# Editing a minibinder against a YecA family protein

The target is a YecA family protein from Pseudoxanthomonas, possibly a single domain of it.

Target sequence: MMEPMTEAELDELSWFLGEHAQARDGMTLEILDGFLSALVVGPALVMPSEYLPFIWPKGQWQDVEQAQGAFERIIRFWNHIVWRVQASAEEQSPEIEAMLIPCLMLPEKDDGEGEDTDEPDLSDIPDDFPFAFGWASGFLQGVSLRQEHWAAWAETHEDIADDLELIAALAVIDRDHALEMDLPELEPMDFQERFEACMDLPAILLEMNLQRLEDLRPQPARREPQPGRNDPCNCGSGLKYKKCCGAGGQGRVIH

Starting binder: MEKIFELFKNPHEFIIFVFKYMLRKIKKKAKEKGFSKEELEKEKKKLKKYFKGMGLSEEDLKD

In silico complex, binder last:
Amino acid sequence: MMEPMTEAELDELSWFLGEHAQARDGMTLEILDGFLSALVVGPALVMPSEYLPFIWPKGQWQDVEQAQGAFERIIRFWNHIVWRVQASAEEQSPEIEAMLIPCLMLPEKDDGEGEDTDEPDLSDIPDDFPFAFGWASGFLQGVSLRQEHWAAWAETHEDIADDLELIAALAVIDRDHALEMDLPELEPMDFQERFEACMDLPAILLEMNLQRLEDLRPQPARREPQPGRNDPCNCGSGLKYKKCCGAGGQGRVIH
Amino acid sequence: MEKIFELFKNPHEFIIFVFKYMLRKIKKKAKEKGFSKEELEKEKKKLKKYFKGMGLSEEDLKD
């Protein structure tokens, strides 16, 4: 089982990403969480040589050691996301359930008044605050790396199509923004709706990951009940069925 | 869906676009509600702090 990152490790990663965000047009933690989440749960494998340049487009590292350290941080966070998606399949304590929500950034409170501080106070957040838009933009960039595979998934699985539409809606701010982007079909969400959608992200990502794993499962002995193919198995190799497989006379249940 | 994916191939530029969009909204709200200069600058400062956390540089955050 993958081991999650601690709060201290996540804080250190966030600090590291922030240092390289301006210097290298790099992703910050929320954007990276979305980007890697799409790659982890997605329908097709994306290797580091392909995805790392998107994380740091101007990644001119000073030496090999610095570049390797950056890569190792990405892999550690990848494994954290894998843990998070897997842990979502089981009932968890309230502390662990809170860890299953992606790394999302809330605005800081600017008042010194009455804050008991580390508790999130959602009452002061404007209705038009674009909660999770960075996460959604990162996710959609990850989808773009395997765009045709994701499109095929959405065509064959209505729930994945619905989930992608929800994530796309998180990436737009409001109606006027959707129109400026020429996406009039997207239904924008206010802060409350965004917050509720984000509470559902663990289930959404789990569902996508379960579909990914289902696609990797060996197909049942398909359309051909084994006996009828008992023949030269025969497979056109010219060899007998007993030379190919299961011949030994065993009937097989397909499926 | 293709149009959406093209928009997200450059997340840094997308974040800048969203910042500028939100800044326009704050300025419009300030005019409609009659914000003082101090109130407007406070709202701008909050927005800039948030988008700095999203990776924008001081150059990106200029009006």

The 63-residue binder engages the target through three helices. Helix 1 lays F5 and F8 against a largely nonpolar surface that includes target L140, V143 and A171. Helix 2 runs past target F133, I173 and H177, with lysine and arginine reaching nearby acidic residues. Helix 3 covers target M105 and F133.

All structures and binding changes here come from computer prediction, not measurement. Each candidate is compared with its parent, the best design up to that point.

## M54F+S57H

M54F+S57H comes out ahead in the prediction and becomes the parent. In helix 3, F54 keeps methionine's contacts with target E30, I31, M105 and F133 and adds G134, suggesting that a broad ring suits this patch. In the following loop, H57 adds hydrogen bonds to target D25 and the Q22 backbone. Either edit could be responsible.

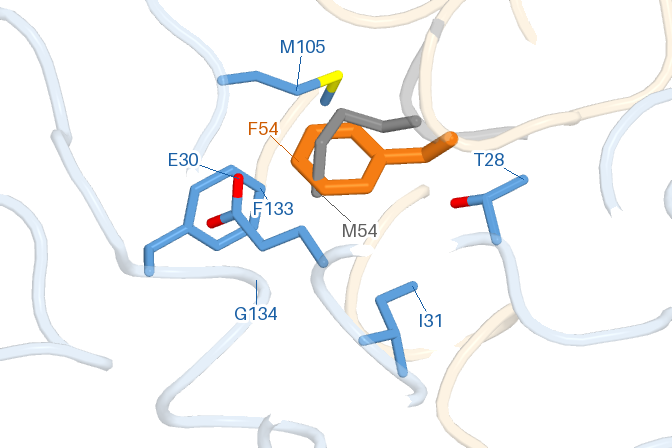
M54F near target I31, M105 and F133, with the old side chain gray, the new one orange and target residues blue. Only one of the repeated predictions is pictured each time, with dashes for its possible hydrogen bonds; some don't hold up in repeat predictions, and the text doesn't count them.

## P11A+H12R+K46F

P11A+H12R+K46F also finishes ahead, and all three edits are carried forward. In helix 2, A11 trades target I31 for S137 and gains a backbone hydrogen bond to Q141, while R12 retains histidine's contacts. In helix 3, F46 gives up a salt bridge to target D110 to lie against P107, P126 and F129, and binder K45 and K49 take over the pairing. New nonpolar contact with the charge still satisfied is a plausible benefit.

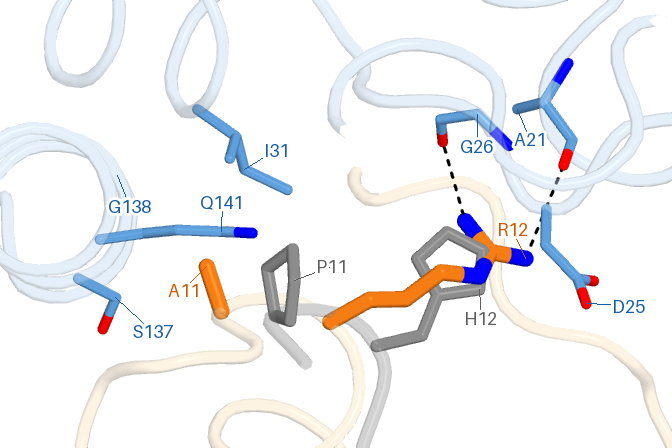
P11A and H12R beside target D25, G26, S137 and Q141.

## K9M+Y21R+F54L

The prediction puts K9M+Y21R+F54L far behind. Binder Y21, in helix 2, lay along target I173, D174, D176, H177 and E180. Arginine forms salt bridges to D174 and E180 but loses the hydrogen bond to the H177 backbone. L54 loses target I31, M105 and G134, and M9 drops a backbone hydrogen bond to Q141. The new charge pairs apparently cannot offset these losses.

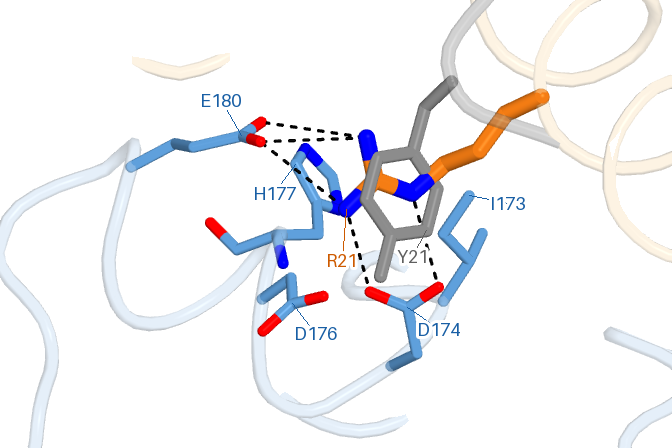
Y21R among target I173, D174, H177 and E180.

## M1V+I15V

M1V+I15V comes out level, so the parent stays. At the binder's N-terminus, V1 lets go of target L164. In helix 2, the shorter V15 keeps target F133 but no longer reaches I31. Both lost contacts seem dispensable.

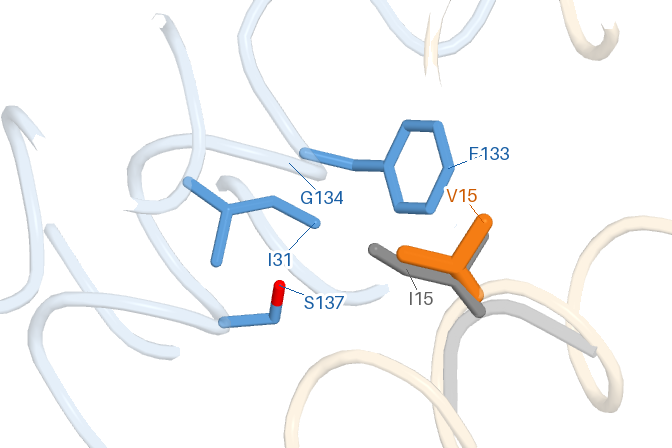
I15V next to target I31 and F133.

## A11P+Y21M+F51Y

A11P+Y21M+F51Y falls far behind, and the model cannot place it reliably on the target. In the parent, A11 and Y21 make hydrogen bonds and F51, in helix 3, touches target F133. Proline removes a backbone donor, methionine removes a ring and its hydroxyl, and tyrosine adds polarity, but the cause remains unresolved.

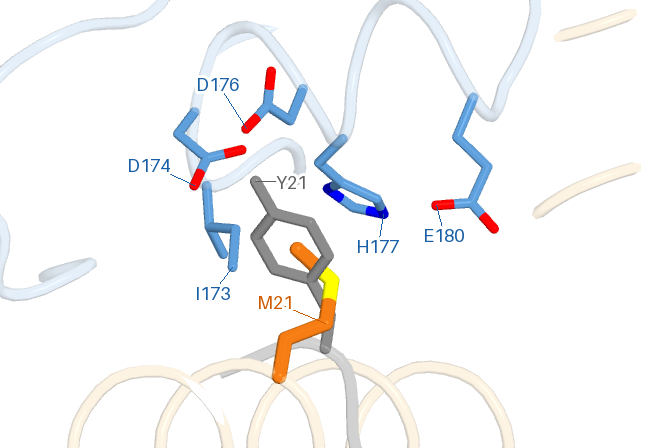
Y21M with target I173, D174, H177 and E180.

## Y50L+F54H

With Y50L+F54H, predicted binding lands far behind the parent's. L50 keeps target F129 and gains P130 but loses M105 and F133. H54 holds M105 and F133 while losing E30, I31 and G134. Helix 3 probably needs large, mostly nonpolar side chains to cover this surface.

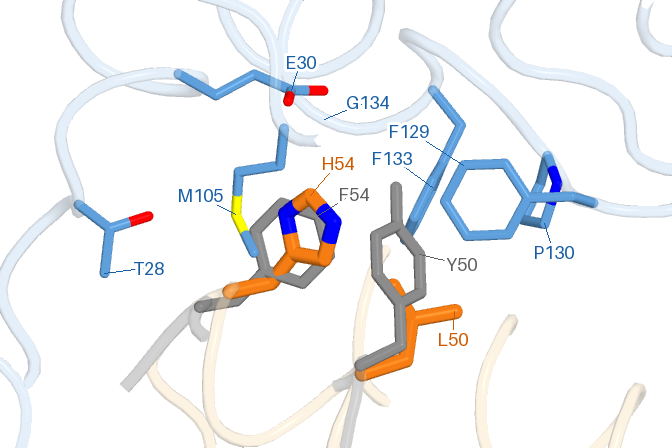
F54H and Y50L around target M105, F129 and F133.

## F8L+K42I+F51L

F8L+K42I+F51L ends up far behind, with no dependable bound arrangement to inspect. In the parent, F8 rests against target S137, L140 and A171, F51 meets F133, and K42 in helix 3 has no lasting target contact. Shrinking the two rings may leave gaps, though no single edit can be blamed.

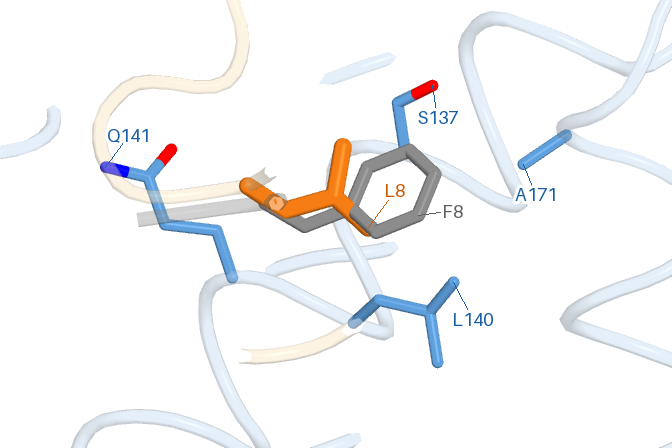
F8L near target S137, L140 and A171.

## F14H

F14H comes out ahead in the prediction and joins the parent. Phenylalanine at this helix 2 position touched target A171 and M181. Histidine keeps M181 and hydrogen-bonds to the A171 backbone. Neighboring contacts shift too, but the likely advantage is a ring that can also satisfy a polar backbone group.

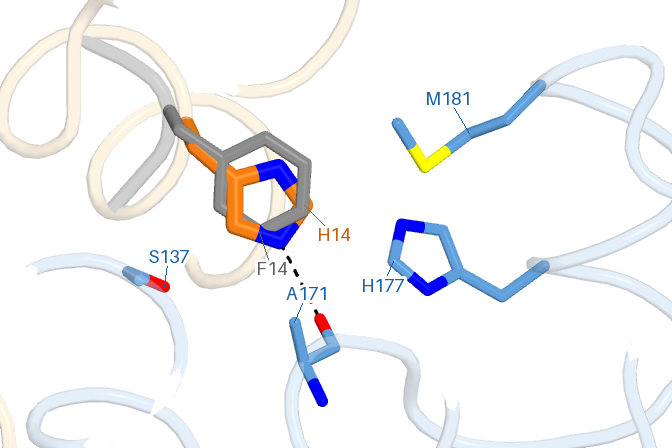
F14H between target A171 and M181.

## E6L

E6L makes no real difference to the prediction and is not kept. Glutamate and leucine alike only graze target Q147 from helix 1, leaving little surface for the new nonpolar side chain to bury.

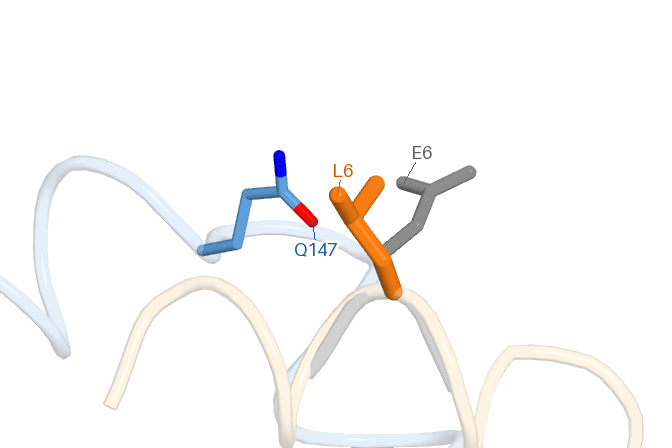
E6L beside target Q147.

## R12K+F17Y

R12K+F17Y draws level with the parent, which stays. K12 retains the hydrogen bond to the target G26 backbone but loses the D25 salt bridge. Y17, in helix 2, keeps target H177 and adds M181 contact and a hydrogen bond to E180. These changes may cancel, or each may matter little.

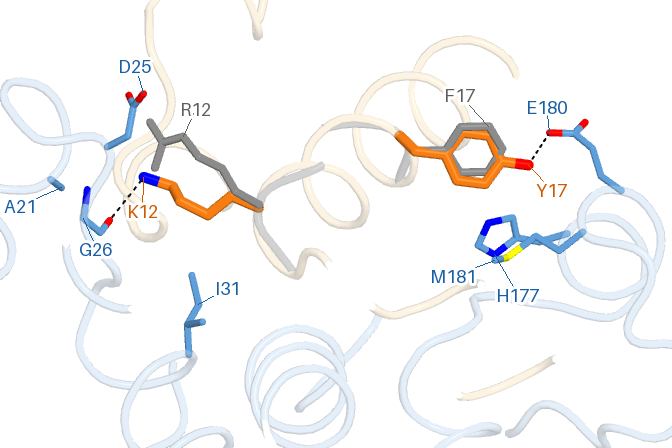
R12K and F17Y with target D25, G26, H177 and E180.

## L7A+I15A+F17S

The prediction is essentially unchanged by L7A+I15A+F17S, and the edits are set aside. A7 in helix 1 only brushes target M181 and L183, A15 keeps F133 but loses I31, and S17 leaves H177. Trimming all three together suggests that their bulk contributes little to the interface.

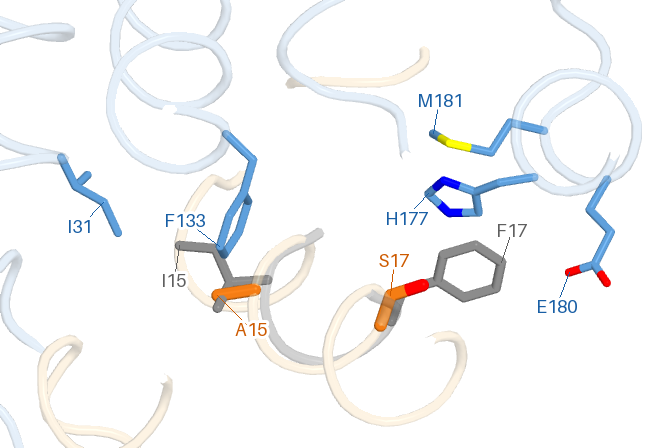
I15A and F17S near target I31, F133 and H177.

## Y21F+F51L

Y21F+F51L comes out behind. F21 still lies along target I173, H177 and E180, but the hydrogen bonds to D174 and the H177 backbone disappear. L51 no longer reaches target F133. The missing tyrosine hydroxyl, the smaller residue at 51, or both could explain the decline.

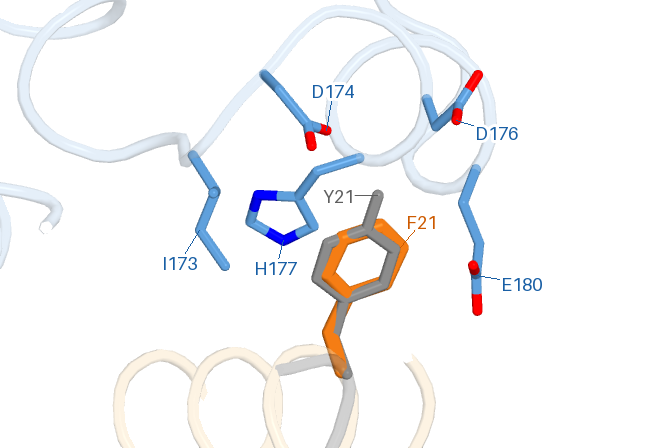
Y21F alongside target I173, D174 and H177.

## M22Y

M22Y finishes even with the parent and is not adopted. In helix 2, tyrosine keeps target P130 and I173, adds F129 and hydrogen-bonds to D128. Meanwhile binder Y50 loses target F133, which may offset the gain. More contact at one position need not improve the whole interface.

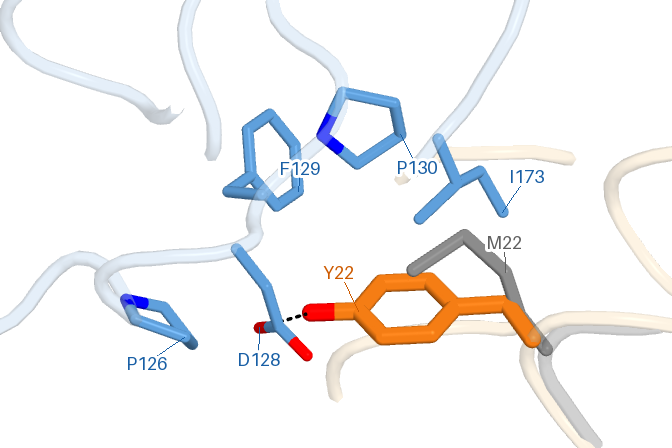
M22Y among target D128, F129, P130 and I173.

## F5L+R12F+Y21E

F5L+R12F+Y21E trails far behind in the prediction. L5 shifts toward target L140 and S144, abandoning W150, A151 and L164. F12 loses arginine's links to target D25 and G26. E21 retains only target I173 and brings a negative charge to an acidic neighborhood, where repulsion is plausible. Any of these could contribute.

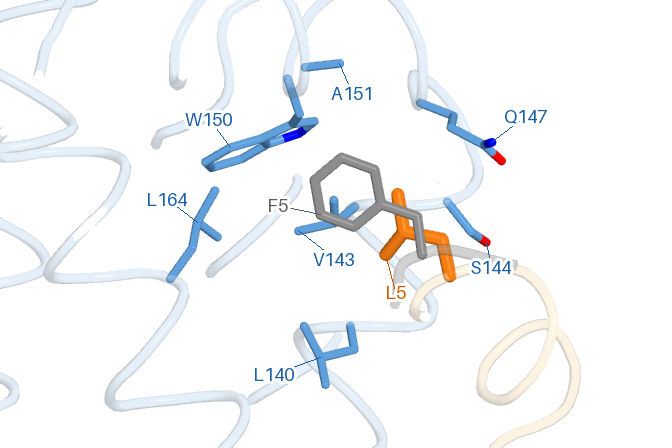
F5L near target L140, V143, W150 and L164.

## F8Y+L56F

F8Y+L56F leaves the candidate behind its parent. Y8 keeps target L140 and A171 and gains S137, but loses M181 and L183. In the binder's final loop, F56 preserves the backbone hydrogen bond to target Q22. A hydroxyl poorly suited to the nonpolar site at position 8 is the likelier cause, though the edits are not separated.

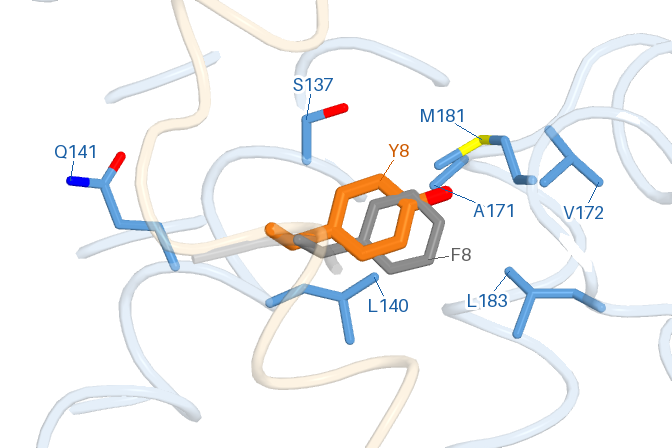
F8Y with target L140, A171, M181 and L183.

## I4L

I4L comes out neither ahead nor behind and is not kept. In helix 1, leucine retains target A168 and picks up L183 as binder K3 loses it. This site appears to accept either branched shape.

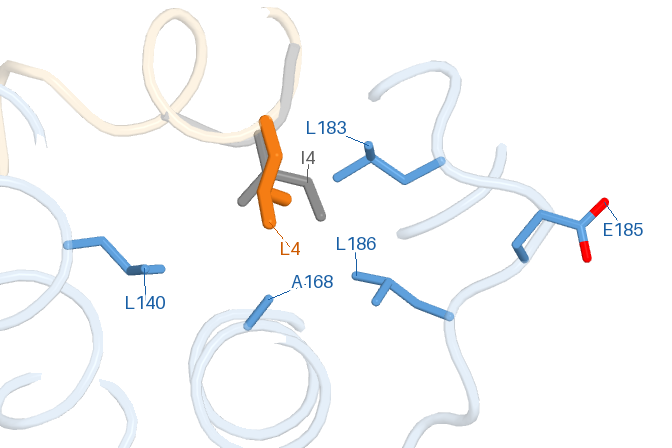
I4L beside target A168 and L183.

## Y21N+F54Q

Y21N+F54Q drops far behind in the prediction. N21 touches only target H177 and loses tyrosine's hydrogen bonds. Q54 hydrogen-bonds to target E30 and keeps M105 and F133, but loses I31 and G134. Polar amides seem poor substitutes for the surface these rings cover.

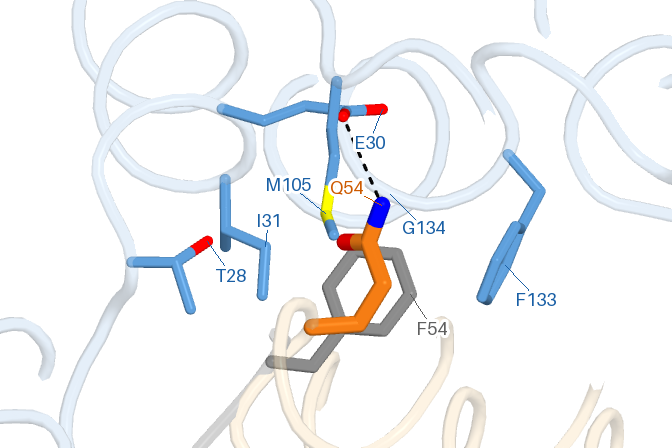
F54Q near target E30, I31, M105 and F133.

## The final design

The best design carries P11A+H12R+F14H+K46F+M54F+S57H. It comes out far ahead of the start in the prediction, with a confidently modelled interface.

Final binder: MEKIFELFKNAREHIIFVFKYMLRKIKKKAKEKGFSKEELEKEKKFLKKYFKGFGLHEEDLKD

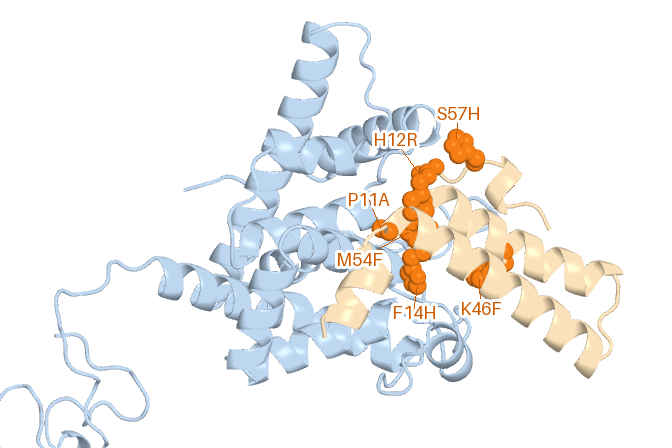
The final complex, with the target pale blue, the binder pale orange and side chains that differ from the start as orange spheres.

## What this target wants

The predictions favor aromatic side chains spread across all three binder helices. In helix 1, F5 and F8 cover the nonpolar surface around target L140, V143 and L164. In helix 3, F46, Y50, F51 and F54 cover the region around target M105, F129 and F133. In helix 2, Y21 combines a ring against target I173 and H177 with hydrogen bonding to D174. Every candidate that replaces Y21 or F54 falls behind, although each also carries other edits.

Polar groups are favored where they meet a partner. The clearest case is binder H14 at the target A171 backbone, the only gain traced to a single edit. Binder R12 and H57 reach target D25, while R24 and K25 pair with the acidic residues near Y21.

Binder positions 1, 4, 6, 7, 15, 17 and 22 tolerate the substitutions tried, without predicted gain. The predictions argue against shrinking the main aromatic residues, adding polarity at 8 or 54, or trading Y21 for a charged or amide side chain.